Side-chain substitutions in a minibinder against a phage terminase small subunit

The target was a putative P27 family phage terminase small subunit from Bacillaceae, or possibly one domain of it: MSRKYSKEKQNEQIAAEIEKWNATLSKMPSNKREAAQVLVERVAFMTVTLRILEEDIKAKGPTYRFVNGSQKMHVENPSQKSYNTMINRYTAACDKLLAMVPNAPVDIDKVQAKKQRSAEDLV

The starting design was a minibinder of 86 residues: DSSEEEFERRAERIERAIERLKNSDLDDDEFVETYRGILELIKSAIDDVKSSKSGSIDSYLRYLIQIIILKALSSELNEVYRAYNS

The predicted pose of the binder on its target:
Amino acid sequence: MSRKYSKEKQNEQIAAEIEKWNATLSKMPSNKREAAQVLVERVAFMTVTLRILEEDIKAKGPTYRFVNGSQKMHVENPSQKSYNTMINRYTAACDKLLAMVPNAPVDIDKVQAKKQRSAEDLV
Amino acid sequence: DSSEEEFERRAERIERAIERLKNSDLDDDEFVETYRGILELIKSAIDDVKSSKSGSIDSYLRYLIQIIILKALSSELNEVYRAYNS
Repeated sequence: MSRKYSKEKQNEQIAAEIEKWNATLSKMPSNKREAAQVLVERVAFMTVTLRILEEDIKAKGPTYRFVNGSQKMHVENPSQKSYNTMINRYTAACDKLLAMVPNAPVDIDKVQAKKQRSAEDLV
Repeated sequence: DSSEEEFERRAERIERAIERLKNSDLDDDEFVETYRGILELIKSAIDDVKSSKSGSIDSYLRYLIQIIILKALSSELNEVYRAYNS
């Protein structure tokens, strides 16, 4: 592993990504803030990891020739496989963060027509 | 960056408008008109954030952070409406 992917370098980058979230975390509902903090830490980690995987994919390509004993075959770059999986988990974590914020404001026109409707609407 | 600073000023403007509505002594018609004005400011800001989205991971992260802030402002506005209507 090169020094640019060292544990210390990655920790610095993860901390910087978490810092970008500070204003957003203060806007989260108080009863969800601890869960949001956990998700932000996962998102920050995945952001750094996805960048590392992108660099490896750029360097080696999404597939390359692999030699195993007397066999020569064309295989998927393990970084590409990991990237495809992690990007899905990254998107899911981001969707969870969005879902922690209450839905859009009440549509006053609908409220005036239907007074029994809850002030909190789903979206 | 100037784009992010512009968003921050815009979000602060919306937040101040919500606070003024919360502390206001408006009649029903004035309250509804003011509420709708703030709602339109939030909707317009959301649309602008969505229209500036690109495909990069960093651009997606900025989009996500800004959308969450605007949705949180929407929730604050909803709380003001509920308090007025209680």

The site comprised a largely nonpolar helical surface of the target, including Trp21, Leu50, Tyr90, Cys94 and Leu98, and an adjoining stretch running from Val101 through Val106 to Ile108 and Val111. The binder's third helix laid Ile57, Tyr60, Leu61, Leu64, Ile65 and Ile68 along the helical surface, while its second helix met the target around Ile108. Binder Glu15, Arg36 and Asp58 formed salt bridges with target Lys27, Asp109 and Arg51, respectively.

All structures and binding effects reported here were computed, not measured. Each candidate carried a substitution in the best binder so far, termed the incumbent, and was compared with it.

1. The first candidate had valine in place of Ile57, a third-helix residue that rested against target Leu50. Predicted binding was essentially unchanged, and the starting design remained the incumbent. Valine touched target Leu50, Glu54 and Tyr90, suggesting that a branched side chain one carbon smaller could serve in this setting.

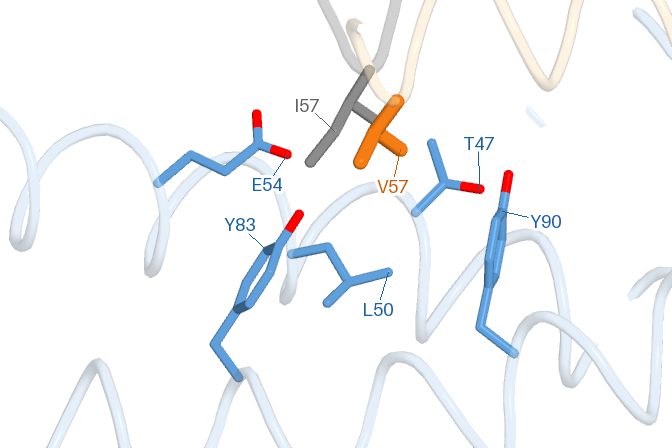
Valine (orange) in place of binder Ile57 (gray), with target residues in blue, including Leu50, Glu54 and Tyr90. The close-ups each come from a single predicted structure, whose polar contacts are dashed; the text follows the consensus of the predictions, so the two can differ.

2. Glutamine was introduced in place of Ile65, which lay on the third helix against target Lys20 and Trp21. The result was a predicted gain, and this candidate became the incumbent. Glutamine kept the Trp21 contact but not that with Lys20, and binder Glu76 formed a salt bridge with target Lys27. A polar amide may suit this border between charged and aromatic residues, although the benefit could also have come through the new bridge.

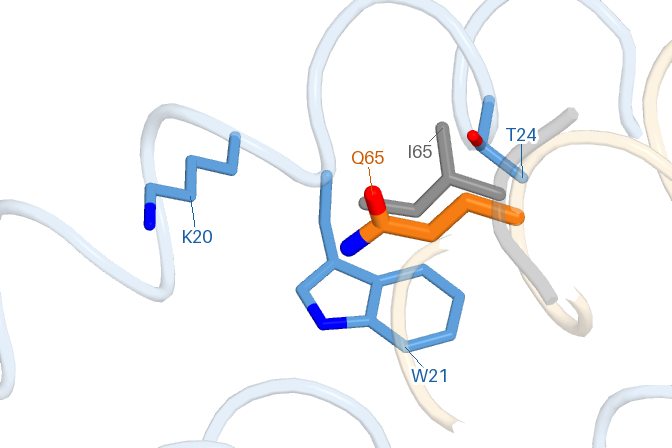
Glutamine in place of binder Ile65, beside target Lys20, Trp21 and Thr24.

3. Valine in place of Ile57 was tried on the new incumbent, where the isoleucine touched target Leu50 and Glu54. This candidate was inferior by the score and was discarded. Valine only grazed target Glu54 and Tyr90 and no longer reached Leu50, while binder Ile68 lost contact with target Val101. The value of isoleucine's extra carbon apparently depended on the rest of the design, since the same substitution had earlier preserved the Leu50 contact and been neutral.

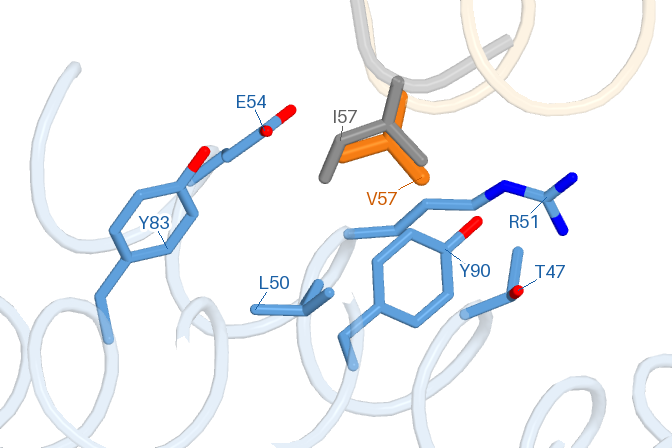
Valine in place of binder Ile57, near target Leu50, Arg51, Glu54 and Tyr90.

4. The next substitution put glutamate in place of Asp28, a second-helix residue that brushed target Lys115. By the model, the candidate was about as likely to bind as the incumbent, which was retained. The longer acid still made only glancing contact with Lys115. Binder Ile68 again parted from target Val101, so that change alone probably did not explain the preceding loss.

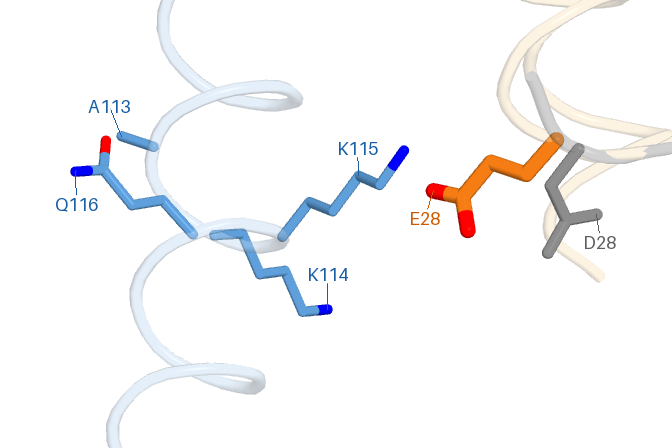
Glutamate in place of binder Asp28, with target Ala113, Lys114, Lys115 and Gln116.

5. Valine was tried in place of Leu39, which leaned from the second helix onto target Ile108. The two designs were level by the score, and leucine stayed. Valine had no consistent target contact, while binder Asp28 settled against target Lys115. Either the leucine contact contributed little or the new one compensated for it.

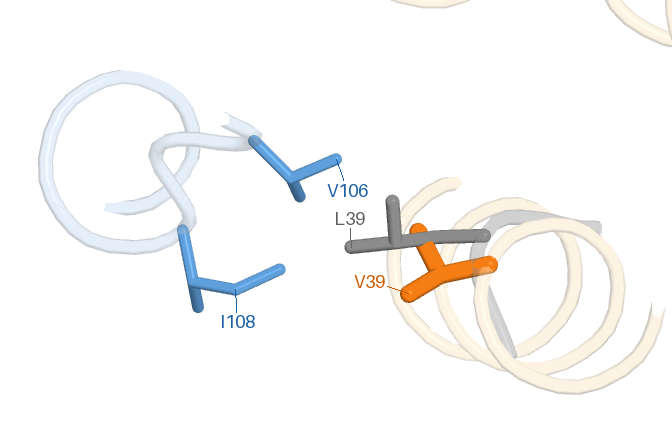
Valine in place of binder Leu39, near target Val106 and Ile108.

6. This candidate carried proline in place of Lys71, a third-helix residue that touched target Val101 and hydrogen-bonded to the backbone of target Leu98. A large predicted loss followed, and it was rejected. Proline met target Val101 and Pro102 but lacked the hydrogen bond. The binder shifted, gaining second-helix contacts with the target loop from Asn103 to Pro105 while losing both salt bridges to target Lys27 and the contact of its Ile68 with target Leu98. Proline has no backbone amide hydrogen and probably distorted the main binding helix.

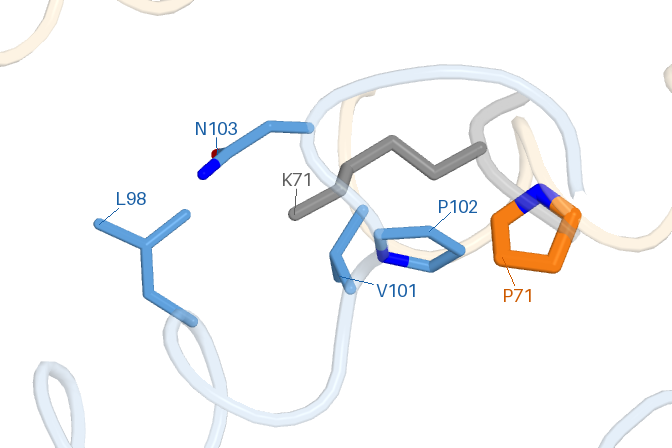
Proline in place of binder Lys71, with target Leu98, Val101, Pro102 and Asn103.

7. Glycine went in place of Glu40, a second-helix residue with no regular partner on the target. Neither gain nor loss was predicted, so the incumbent stood. Glycine likewise made no lasting contact, although binder Asn78 and Tyr81 came against target Val106. The acidic side chain appeared dispensable.

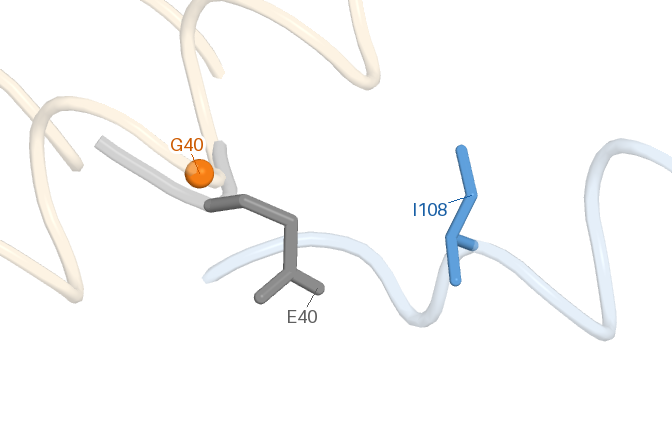
Glycine in place of binder Glu40, with target Ile108.

8. Aspartate was put in place of Tyr84, which sat late in the third helix without persistently touching the target. The candidate was far less likely to bind, by the model, and was dropped. Aspartate found no stable partner either, yet the binder moved. Its Val32 and Ile57 gained contacts, but its Glu15 lost the bridge to target Lys27 and its Ile68 left target Met28 and Leu97. Direct contacts at position 84 did not explain the result; the aromatic ring may have supported the binder's own fold.

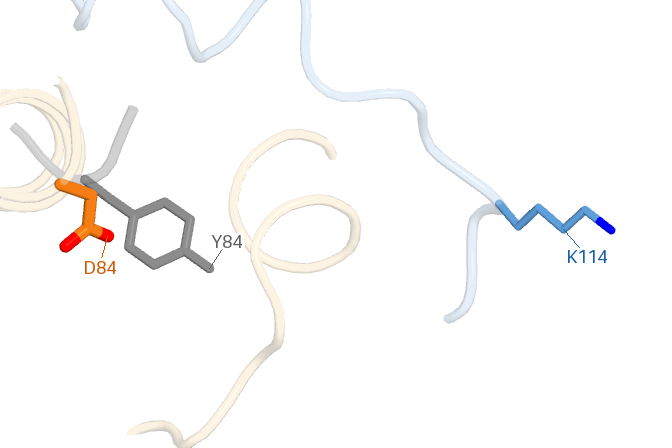
Aspartate in place of binder Tyr84, with target Lys114.

9. At the binder's C-terminus, glycine stood in place of Ser86, which had no sustained target contact. The score did not meaningfully separate the designs, and serine was kept. Glycine was similarly unengaged, as might be expected of a loose chain end, and a new contact between binder Val32 and target Ile108 brought no evident benefit.

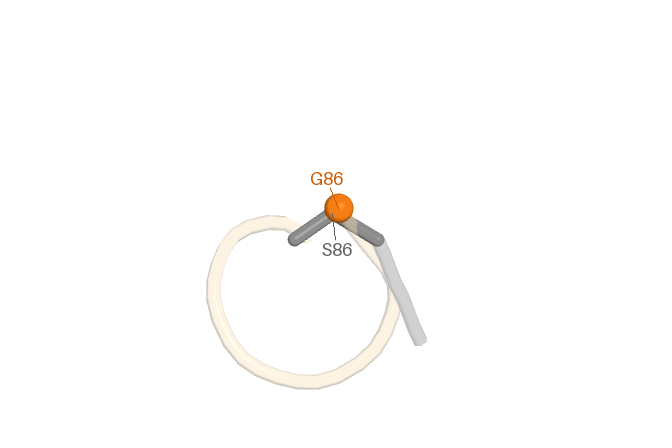
Glycine in place of binder Ser86, with no target residue close enough to be drawn.

10. Phenylalanine was introduced in place of Ala72, a third-helix residue that touched target Lys27. This gave a large predicted gain, and the candidate, still carrying Gln65, became the incumbent. The ring reached target Leu25, Lys27, Met28, Val101 and Pro102, and probably filled a mostly hydrophobic recess that a methyl group had left vacant. Elsewhere, binder Glu4 formed a salt bridge with target Lys20 and binder Gln65 met target Lys20 and Thr24, while binder Ile68 gave up target Met28 and Leu97.

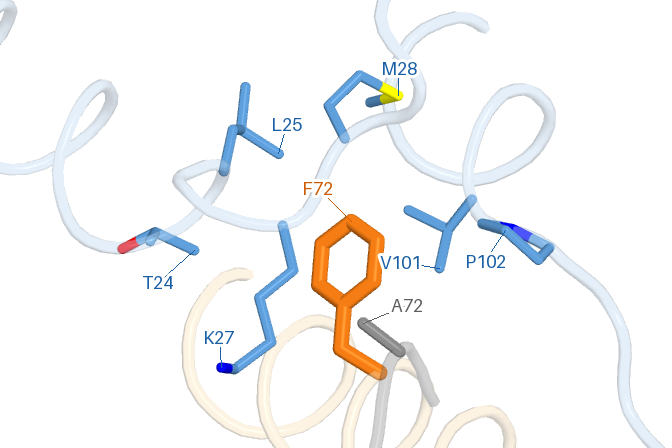
Phenylalanine in place of binder Ala72, among target Leu25, Lys27, Met28, Val101 and Pro102.

11. The next candidate had alanine in place of Ser74, which skimmed target Ala104 and Val106 from the third helix. It was comparable to the incumbent by the score and was not adopted. Alanine made the same marginal contacts, implying that the hydroxyl group mattered little.

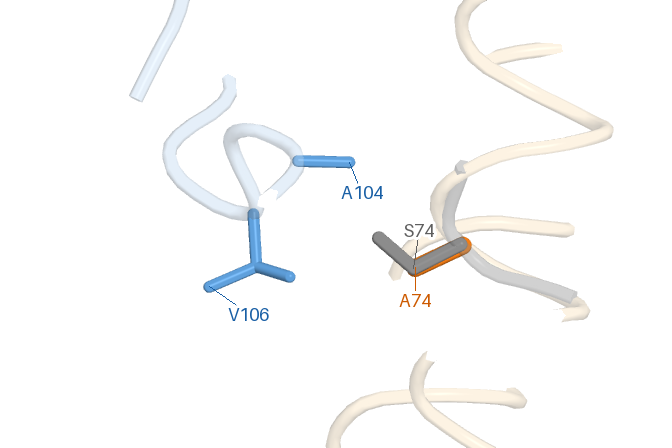
Alanine in place of binder Ser74, near target Ala104 and Val106.

12. Glutamate was tried in place of Ser56, a loop residue just before the third helix that lacked a settled target contact. Predicted binding stayed about the same, as did the choice of incumbent. Glutamate did form a salt bridge with target Lys58, but such peripheral pairs often yield little, because both charges are already well solvated by water.

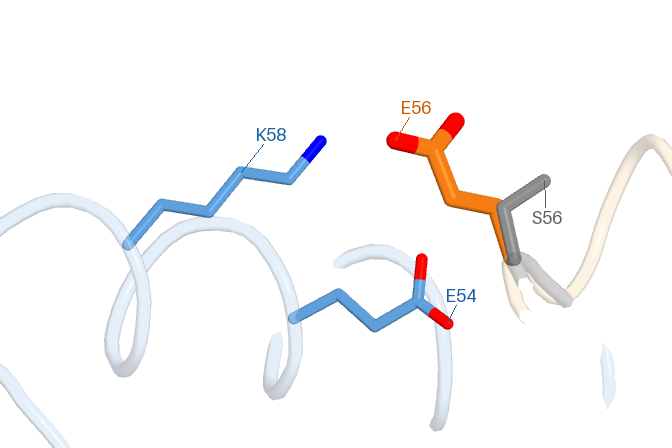
Glutamate in place of binder Ser56, with target Glu54 and Lys58.

13. On the second helix, methionine went in place of Tyr35, which lay against target Val111. By the model, this candidate was neither more nor less likely to bind, and tyrosine was retained. Methionine touched target Val106 and Val111, binder Val32 reached target Gln112 and Ala113, and binder Arg36 hydrogen-bonded to the backbone of target Val111. These additions may have been offset by looser packing of binder Glu76 and Asn85 against target Lys27 and Lys114, respectively.

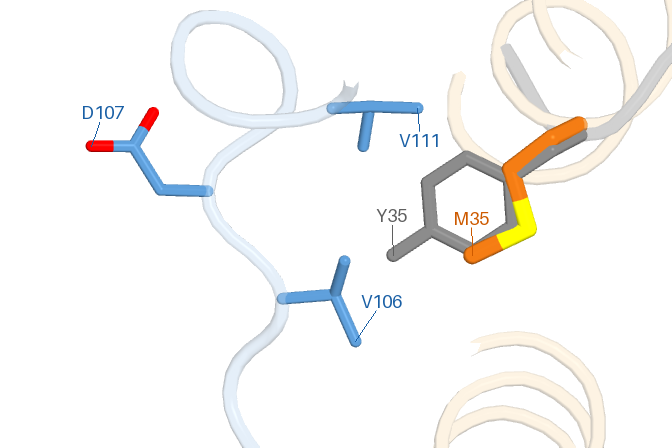
Methionine in place of binder Tyr35, beside target Val106, Asp107 and Val111.

14. Alanine was put in place of Val32, another second-helix neighbour of target Val111. No appreciable change was predicted, and the incumbent remained. Alanine scarcely reached Val111, while binder Lys71 gained a hydrogen bond to target Asn103. As at position 39, trimming a second-helix contact seemed to cost little.

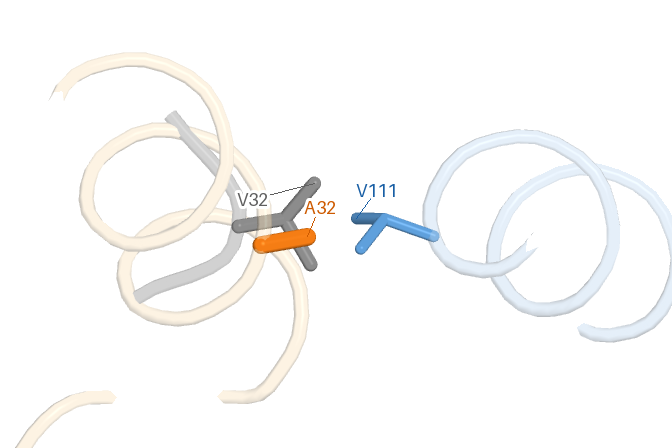
Alanine in place of binder Val32, with target Val111.

15. This candidate carried asparagine in place of Phe72, whose ring lay among target Leu25, Lys27, Met28, Val101 and Pro102. It proved far inferior by the score and was rejected. Asparagine touched Lys27 and hydrogen-bonded to the backbone of target Thr24, but lost the ring's other partners. Binder Ile69 and Asn85 also ceased to rest against target Thr24 and Lys114. The hydrogen bond apparently could not replace the buried nonpolar surface.

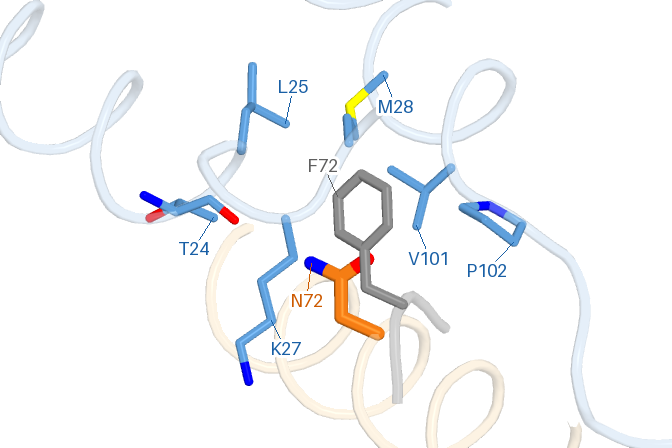
Asparagine in place of binder Phe72, among target Thr24, Leu25, Lys27, Met28, Val101 and Pro102.

16. Aspartate was then tried in place of Phe72, within the same cluster of target residues. The outcome was a predicted loss, and phenylalanine stayed. Aspartate retained only the contact with target Lys27. Binder Leu64, Ile69 and Lys71 drew away from target Trp21, Thr24 and Leu98, respectively, although Lys71 gained a hydrogen bond to the backbone of target Val101. An emptied recess was again the likely cause. The nearby positive charge of Lys27 may have made the penalty milder than with asparagine, but no salt bridge to the aspartate appeared.

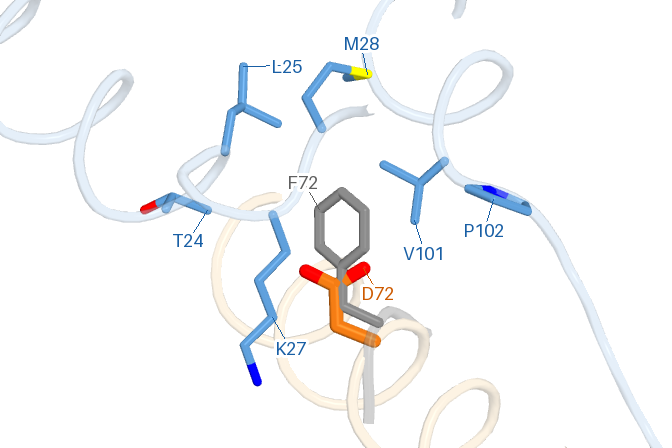
Aspartate in place of binder Phe72, among target Thr24, Leu25, Lys27, Met28, Val101 and Pro102.

17. Aspartate was introduced in place of Glu76, a third-helix residue that lay along target Lys27 and formed a salt bridge with it. By the model, the candidate was much less likely to bind, and it was set aside. Aspartate preserved the bridge but not the packing. The bridges from binder Glu4 and Glu15 to target Lys20 and Lys27 vanished, as did the contact of binder Ile69 with target Thr24, while binder Asp58 pressed against target Arg51. Since the charge was unchanged, glutamate's longer reach or greater helix propensity probably mattered.

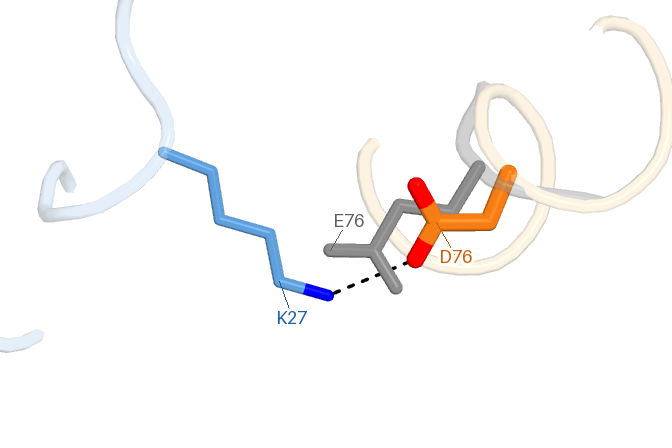
Aspartate in place of binder Glu76, beside target Lys27.

The best design overall was candidate 10, with glutamine in place of Ile65 and phenylalanine in place of Ala72. It was far superior to the starting design by the score, and its interface was predicted with confidence. Its sequence was: DSSEEEFERRAERIERAIERLKNSDLDDDEFVETYRGILELIKSAIDDVKSSKSGSIDSYLRYLQQIIILKFLSSELNEVYRAYNS

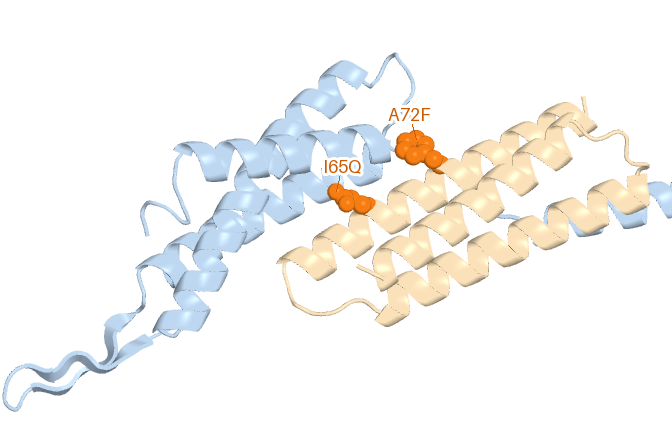
The final complex, with the target in pale blue, the binder in pale orange and the substituted side chains, Gln65 and Phe72, as orange spheres.

Taken together, the predictions favored an interface carried by the binder's third helix. Nonpolar or aromatic side chains at positions 57, 60, 61, 64 and 68 covered target Leu50, Tyr90, Cys94, Trp21 and Leu98; of these only position 57 was varied, and isoleucine was the safer choice. The clearest preference was for a large hydrophobic ring at position 72, reaching target Leu25, Met28, Val101 and Pro102. Around this core, the model favored glutamine over isoleucine at 65 and glutamate over aspartate at 76, with binder Glu4 and Glu15 further complementing target Lys20 and Lys27.

The predictions argued against small or short polar side chains at binder position 72, proline at 71 and aspartate at 84, even though the last lay outside the direct interface. The substitutions tried in the second helix, at Ser56, at Ser74 and at the C-terminus were tolerated, but added contacts in those regions did not by themselves improve predicted binding.